Mutating a nanobody against a CheY-like receiver domain

The target is a CheY chemotaxis protein, or a CheY-like receiver domain, from Anoxynatronum.

Target sequence: MPTTVMVVNDSAFEKMVMGNTLEEMGYHAVLTDEFQVEKVIVQEKPAVVLVNLVMENTTGEQLILRLRQLWPQGAYVLTSCSRDKLEALKDHEALSGIMATPVTRDRLRRVMDEVIKAI

Starting nanobody: QVQLQESGGGLVQPGGSLRLSCAASGSIISDMGVGWYRQAPGKQRELVAAIDTRGKPGYADSVKGRFTISRDNAKNTVYLQMNSLKPEDTAVYYCTALYRVRSSLYWGQGTQVTVSS

Predicted starting complex, target first:
Amino acid sequence: MPTTVMVVNDSAFEKMVMGNTLEEMGYHAVLTDEFQVEKVIVQEKPAVVLVNLVMENTTGEQLILRLRQLWPQGAYVLTSCSRDKLEALKDHEALSGIMATPVTRDRLRRVMDEVIKAI
Amino acid sequence: QVQLQESGGGLVQPGGSLRLSCAASGSIISDMGVGWYRQAPGKQRELVAAIDTRGKPGYADSVKGRFTISRDNAKNTVYLQMNSLKPEDTAVYYCTALYRVRSSLYWGQGTQVTVSS
């Protein structure tokens, strides 16, 4: 069965791009936003959760802290177009990784390979 | 059981315009994010535009400034206005929708767009 990867973003375009790339790479993608993710994460049982840093109603860092309490089994990756903000947070204990956007297939592959090895 | 039906494709000269429609049945489009993919022969499909439930659009760089996505929730329909069309825009265009968290992507059958002299 393919590994489930959850994508949390308030942009439909970014979610669909990420989801298509993940499924082409052989993952099962589940696309959600900051309003739905807490309601469904335990049911979806994702191995990896990709969370965008900047969203309208919360930051990805704050959301990951809440999600880890609900679903501690998951690996959490923070994504952002701001490389400076990602670098400042790279050693945060709640994160399993960081990934810059806009996404590329190579960047996504490298991050997923690193995160899956740690599981 | 959501069904999506695309329409509005056709043959148009370079610089011309077309408006694609994606009509949904079996569900309410206002609860869905909707996107347009295209695929030319021998190429990977590409997401060109998407619009969320609040009306926020996003576009691929290759179409920014030329394509506009919009939704009409009263008609349960999403539109893709394509202006300044180029031969490289030639493809089958597919409507897709994101409903519910558990990867509820739904796909239409596609509509052909051909930009040619």
């Amino acid at each position: 069965m393919p590994t489930t990867v959850m994508v949390v973003n308030d942009s439909a375009f970014e979610k669909m791009v990420m989801g298509n790339t993940l499924e082409e790479m052989g993952y099962h993608a589940v696309l959600t936003d900051e309003f739905q993710v807490e309601k469904v994460i335990v049911q979806e049982k994702p191995a990896v959760v990709l969370v965008n840093l900047v969203m309208e109603n919360t930051t990805g860092e704050q959301l990951i802290l809440r999600l880890r309490q609900l679903w501690p089994q998951g690996a959490y990756v923070l994504t952002s177009c701001s490389r400076d903000k990602l670098e400042a947070l790279k050693d945060h204990e709640a994160l399993s990784g960081i990934m810059a956007t806009p996404v590329t297939r190579d960047r996504l592959r490298r991050v997923m390979d690193e995160v899956i090895k740690a599981i | 059981q959501v069904q999506l039906q695309e329409s509005g494709g056709g043959l148009v000269q370079p610089g011309g315009s077309l408006r694609l429609s994606c009509a949904a049945s079996g569900s309410i489009i206002s609860d869905m994010g909707v996107g347009w993919y295209r695929q030319a022969p021998g190429k990977q499909r590409e997401l060109v535009a998407a619009i969320d439930t609040r009306g926020k659009p996003g576009y691929a760089d290759s179409v920014k400034g030329r394509f506009t996505i919009s939704r009409d929730n009263a008609k349960n329909t999403v539109y893709l206005q394509m202006n300044s069309l180029k031969p490289e825009d030639t493809a089958v265009y597919y409507c897709t929708a994101l409903y519910r968290v558990r990867s509820s992507l739904y796909w239409g059958q596609g509509t052909q767009v051909t930009v040619s002299s």

The site covers a target helix running from about A12 to E24, a strand carrying H28, A29 and L31, and nearby loops. Both chains are numbered sequentially, without an antibody numbering scheme. All structures and binding effects here are computed, not measured, and may be mistaken.

In the starting model, the nanobody's L47 and A50 rest against target F13, and its R45 hydrogen bonds to target N20. Its CDR3 loop lies along target L31 and reaches target E44.

What happens with G58I, where a CDR2 glycine grazes target F13? The candidate is predicted to bind far worse than the start, and no reliable binding arrangement emerges. A branched side chain probably has no room so close to the aromatic ring.

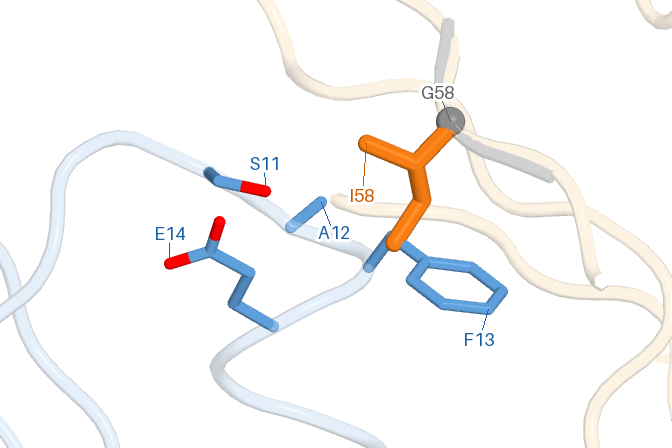
G58I laid onto the earlier pose near target A12 and F13, with the old side chain gray, the new one orange and target residues blue. Each close-up shows one of several predicted models, with close polar atoms joined by dashes; the text counts only contacts that most of the models share.

How does R102I fare, given that this CDR3 arginine forms a salt bridge with target E44? Predicted affinity stays about level. The isoleucine lies against target M16, E23 and L31 instead, so either the bridge is worth little or the new packing makes up for it.

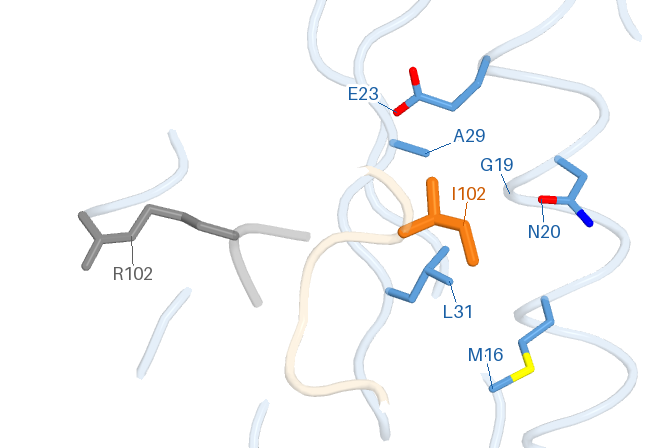
R102I with target M16, E23 and L31, the old binder laid onto the new pose.

Next door, V101 touches target V30, T32 and E44 and makes a backbone hydrogen bond with target L31. What does V101Y do? Computed binding hardly moves. The tyrosine meets target V40, while the old contacts and the R102 salt bridge disappear, suggesting that this loop can settle in several ways.

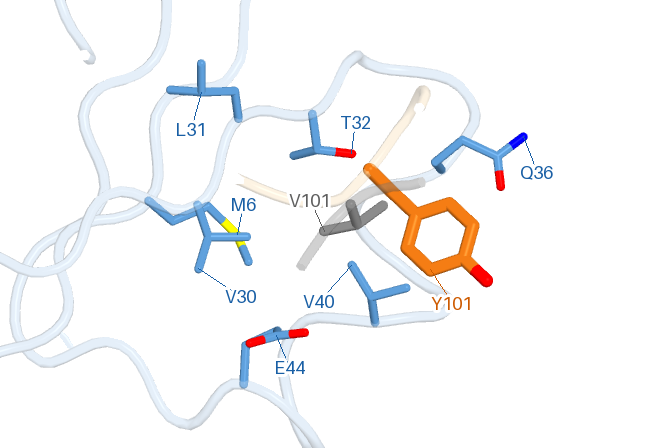
V101Y with target V30, L31, T32, V40 and E44.

And L98Y, at a CDR3 leucine resting on target L31? The modelled interface is about as good as before. The ring reaches target K15 and M16 as well as L31. Nanobody R45 pairs with target E24 and nanobody A60 meets target F13, but the R102 bridge is lost. The extra contacts bring no net gain.

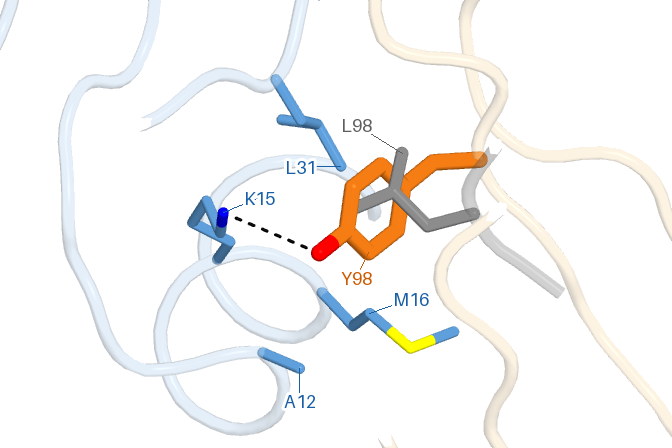
L98Y with target K15, M16 and L31.

What if V101S puts a small polar residue in place of the valine beside target V30, L31 and T32? The candidate is predicted to bind much like the start. Serine only brushes target L31, T32, Q36 and V40, and the R102 bridge goes again. With large and small replacements both tolerated, the valine seems dispensable.

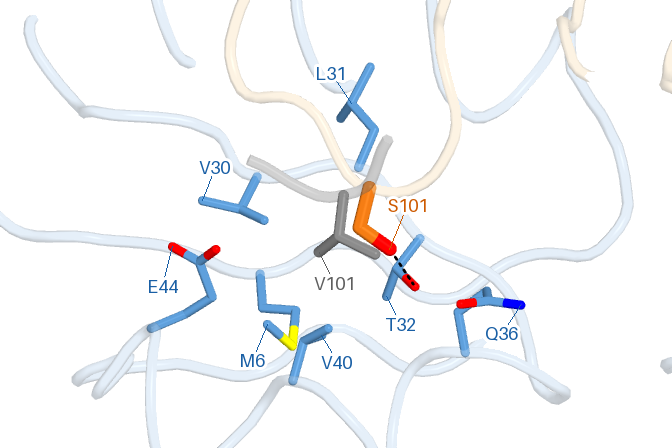
V101S with target L31, T32, Q36 and V40.

How about A97R, at a CDR3 alanine in faint contact with target M16? Computed binding goes down steeply, leaving no trustworthy model of the complex. The contacts do not explain this, though a long charged side chain may disturb the base of the loop.

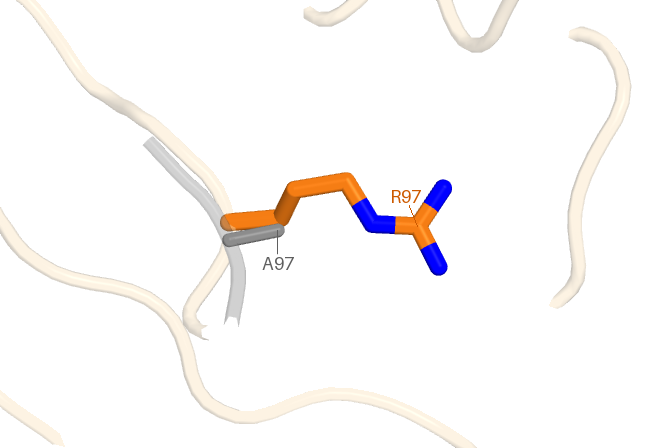
A97R, with no target residue close enough to draw.

In CDR1, V34 also just reaches target M16. Does V34M alter anything? Predicted affinity is essentially unchanged. Methionine makes the same light contact, so its extra length apparently goes unused.

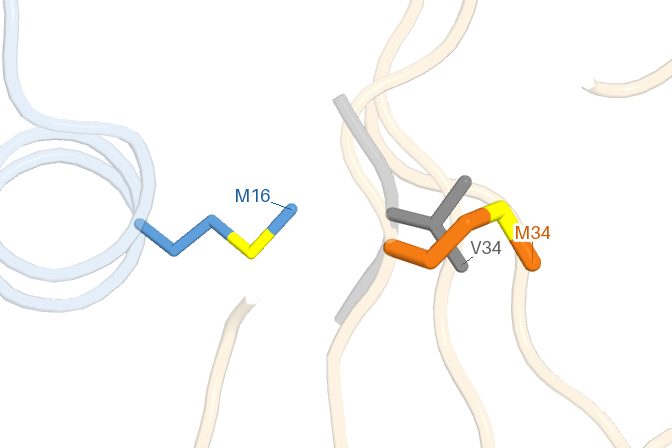
V34M with target M16.

What comes of G33Y, at the neighboring glycine that skims target M16? The modelled interface holds about steady. Tyrosine lies against target K15 and L31 and hydrogen bonds to K15. Among other changes, nanobody Y37 replaces R45 as the partner of target N20, nanobody K56 bonds to the backbone of target D10, and the R102 bridge breaks. Gains and losses may cancel.

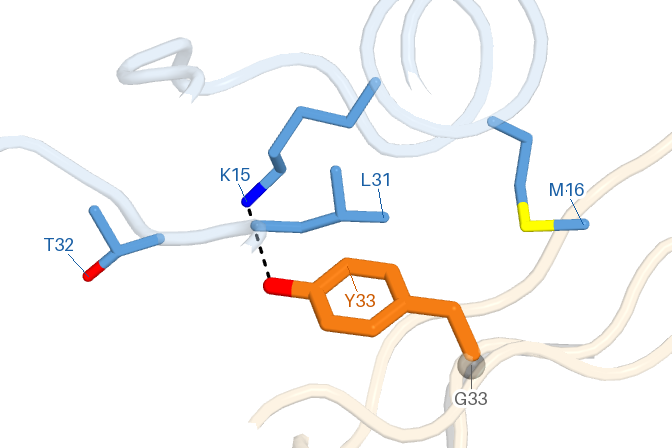
G33Y with target K15, M16 and L31, the old binder laid onto the new pose.

Back in CDR2, Y59 lightly touches target F13. What is the effect of Y59L? Computed binding stays where it was. Leucine keeps that marginal contact, so the tyrosine ring probably contributes little.

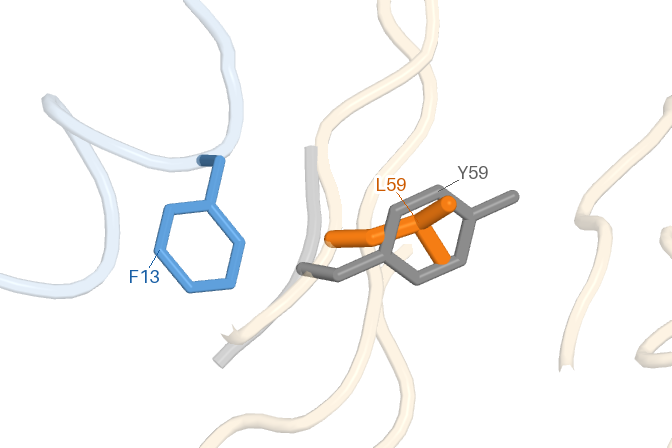
Y59L with target F13.

What about G35W, at another CDR1 glycine just within reach of target M16? Predicted affinity decreases sharply, and the candidate finds no convincing placement. Tryptophan probably crowds the space that the target's methionine needs.

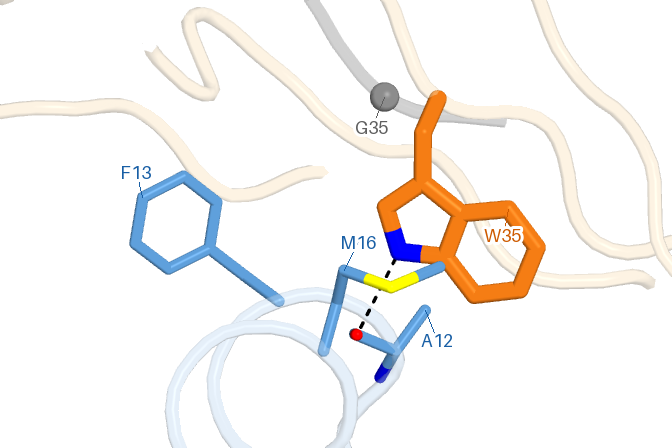
G35W with target A12, F13 and M16.

P57, in CDR2, has no lasting contact with the target. Where does P57T lead? The modelled interface improves, and this candidate replaces the start as the best design so far. Threonine itself only grazes target A12, but the nanobody shifts. Its Y37 takes over the hydrogen bond to target N20 from R45, which now pairs with target E24. Its A50 moves from target F13 to M16, and the R102 bridge is lost. Removing the rigid proline may let CDR2 settle more comfortably, although similar contact changes brought no gain with L98Y or G33Y.

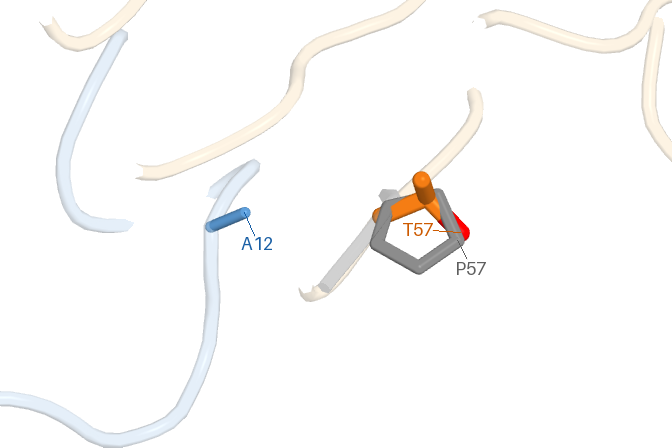
P57T with target A12, the old binder laid onto the new pose.

With T57 in place, how does G35N do at the glycine beside target M16? It is predicted to bind far worse, with no dependable pose. Asparagine is much smaller than tryptophan, so even a modest side chain may be too much here.

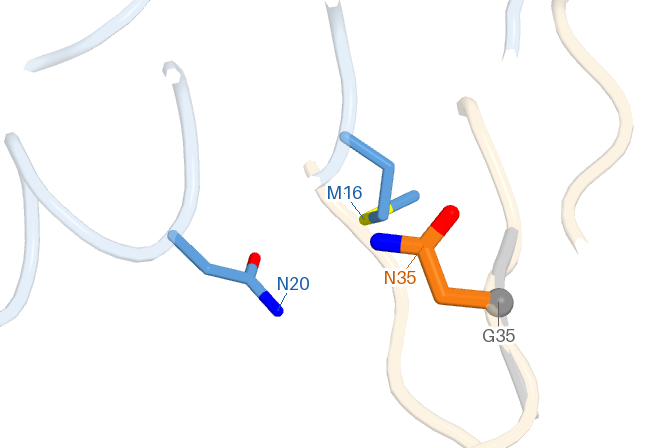
G35N laid onto the earlier pose, with target M16 and N20.

What does G33H make of the other glycine skimming target M16? Computed binding goes up, and P57T/G33H becomes the best design so far. Histidine rests on target L31 and hydrogen bonds to its backbone, while nanobody Y37 loses its bond to target N20. A compact polar ring seems to suit the edge of the strand. Tyrosine also reached L31 but lacked this backbone bond, though it was tried without T57.

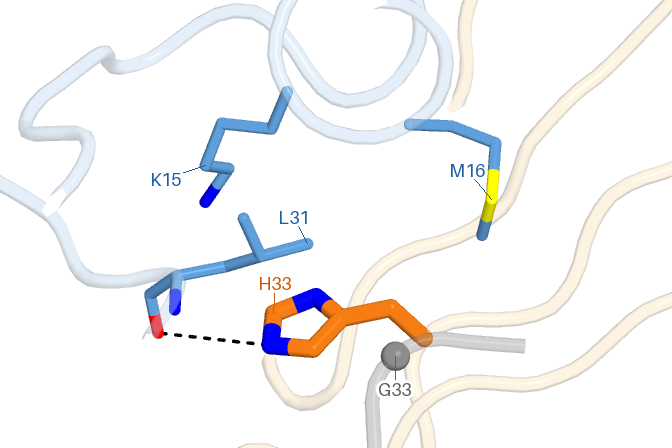
G33H with target K15, M16 and L31.

In this design, L105 of CDR3 lies against target N20 and E23. What follows from L105F? Predicted affinity is about the same. The ring adds target M16 and G19, but nanobody L98 loses target G19 and E23. The two side chains appear to compete for one patch of helix.

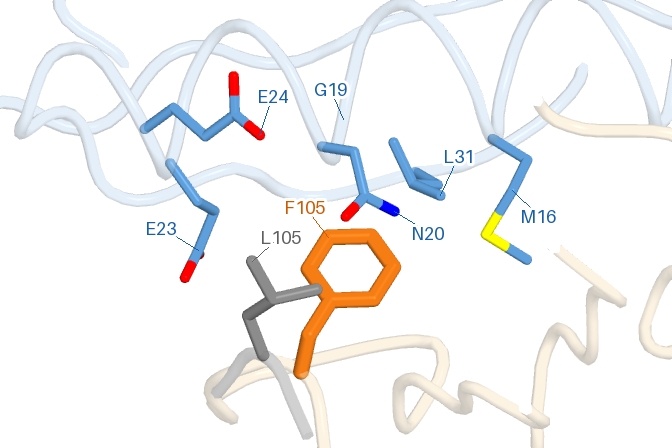
L105F with target M16, G19, N20 and E23.

Does I51L matter, at a CDR2 residue that brushes target A12? The modelled interface neither improves nor deteriorates appreciably. Leucine keeps the light contact, and nanobody Y37 regains its hydrogen bond to target N20, which suggests that bond counts for little.

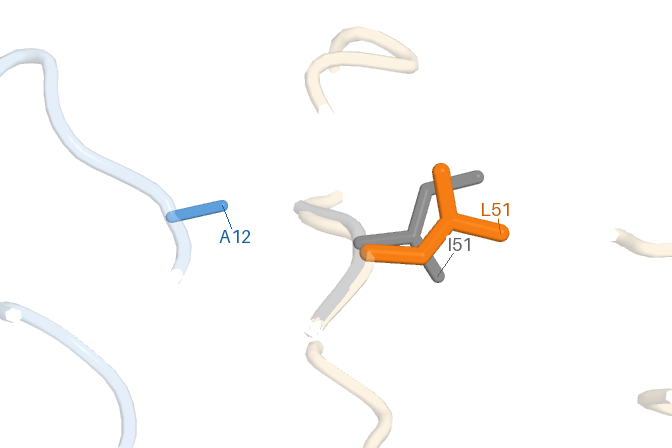
I51L with target A12.

How does Y59V compare, at the tyrosine on the fringe of target F13? The candidate is predicted to bind about as well as the best design so far. Valine, like leucine, retains the faint contact, so side chain size seems unimportant here.

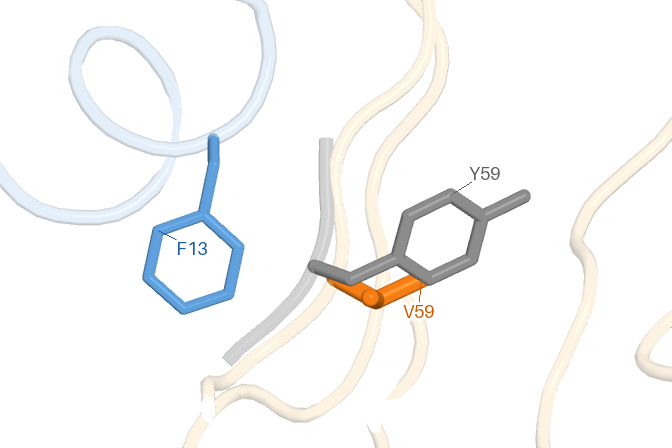
Y59V with target F13.

S103, in CDR3, hydrogen bonds through its backbone to target H28 and also bonds to the backbone of target A29. What does S103A bring? Computed binding shows no real change, although alanine holds no steady contact. These bonds may be worth little more than the bonds to water they replace.

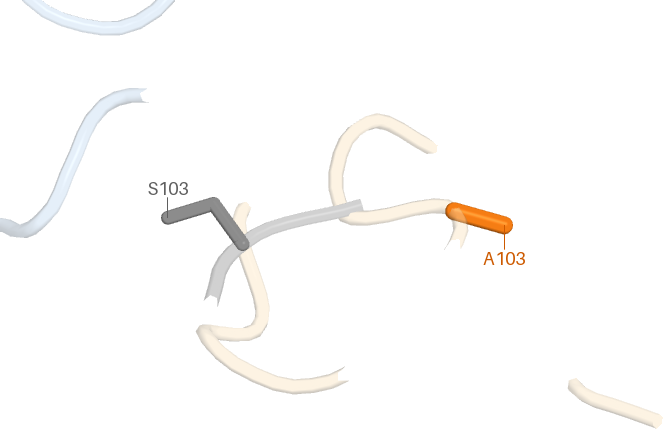
S103A, the old binder laid onto the new pose, with no target residue close enough to draw.

And Y99G, at a CDR3 tyrosine with no persistent target contact? Predicted affinity increases, making P57T/G33H/Y99G the best design so far. Glycine has no steady contact either, so the contacts offer no explanation. Less bulk or a freer backbone may help the loop position its other residues.

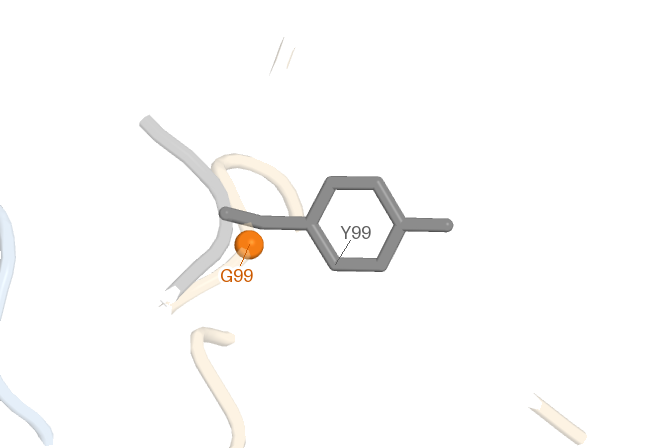
Y99G, with no target residue close enough to draw.

On this background, what does G35W do at the glycine that grazes target M16? The modelled interface deteriorates greatly. Tryptophan does sit against target M16, but nanobody L98 loses target G19 and nanobody L105 loses target N20. The ring probably wedges CDR3 away from the helix.

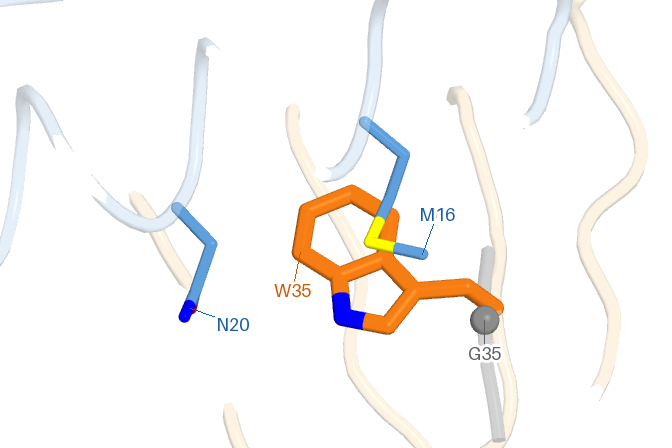
G35W with target M16 and N20.

The best design overall carries G33H/P57T/Y99G. It is predicted to bind far better than the start, and its interface is modelled with confidence.

Final sequence: QVQLQESGGGLVQPGGSLRLSCAASGSIISDMHVGWYRQAPGKQRELVAAIDTRGKTGYADSVKGRFTISRDNAKNTVYLQMNSLKPEDTAVYYCTALGRVRSSLYWGQGTQVTVSS

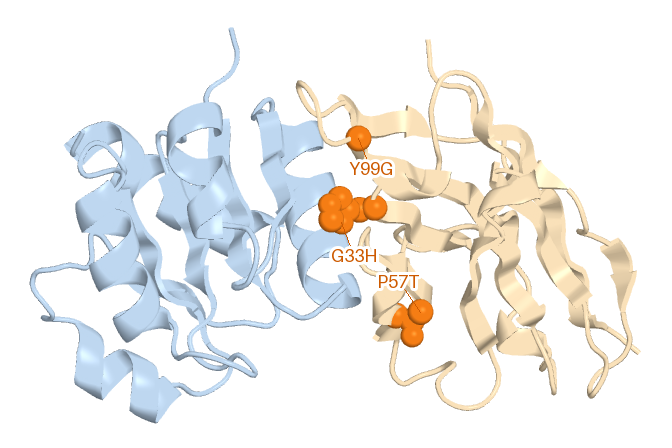
The final complex, with the target pale blue, the nanobody pale orange and side chains that differ from the start as orange spheres.

The predictions favor a binder that fits closely over the target's helix and reaches the strand beside it. In the final model, nanobody L47, A50 and A60 supply nonpolar cover for target A12, F13, M16 and V17, while nanobody L98 and L105 lie across target G19, N20 and E23. Aromatic replacements for those two leucines add nothing. Polar partners surround this patch: nanobody R45, D52 and R54 form salt bridges with target E24, K15 and D33, and nanobody T96 and K56 hydrogen bond to target N20 and the D10 backbone. Most of these contacts are not tested by mutation.

The favored choices are histidine at nanobody position 33, bonding to the target L31 backbone, threonine over proline at 57, and glycine over tyrosine at 99. Nanobody positions 34, 51, 59 and 101 to 103 tolerate the replacements tried, and the salt bridge to target E44 appears optional. The thing to avoid is added bulk at nanobody G35, G58 and A97, where every larger residue tried is predicted to bind far worse.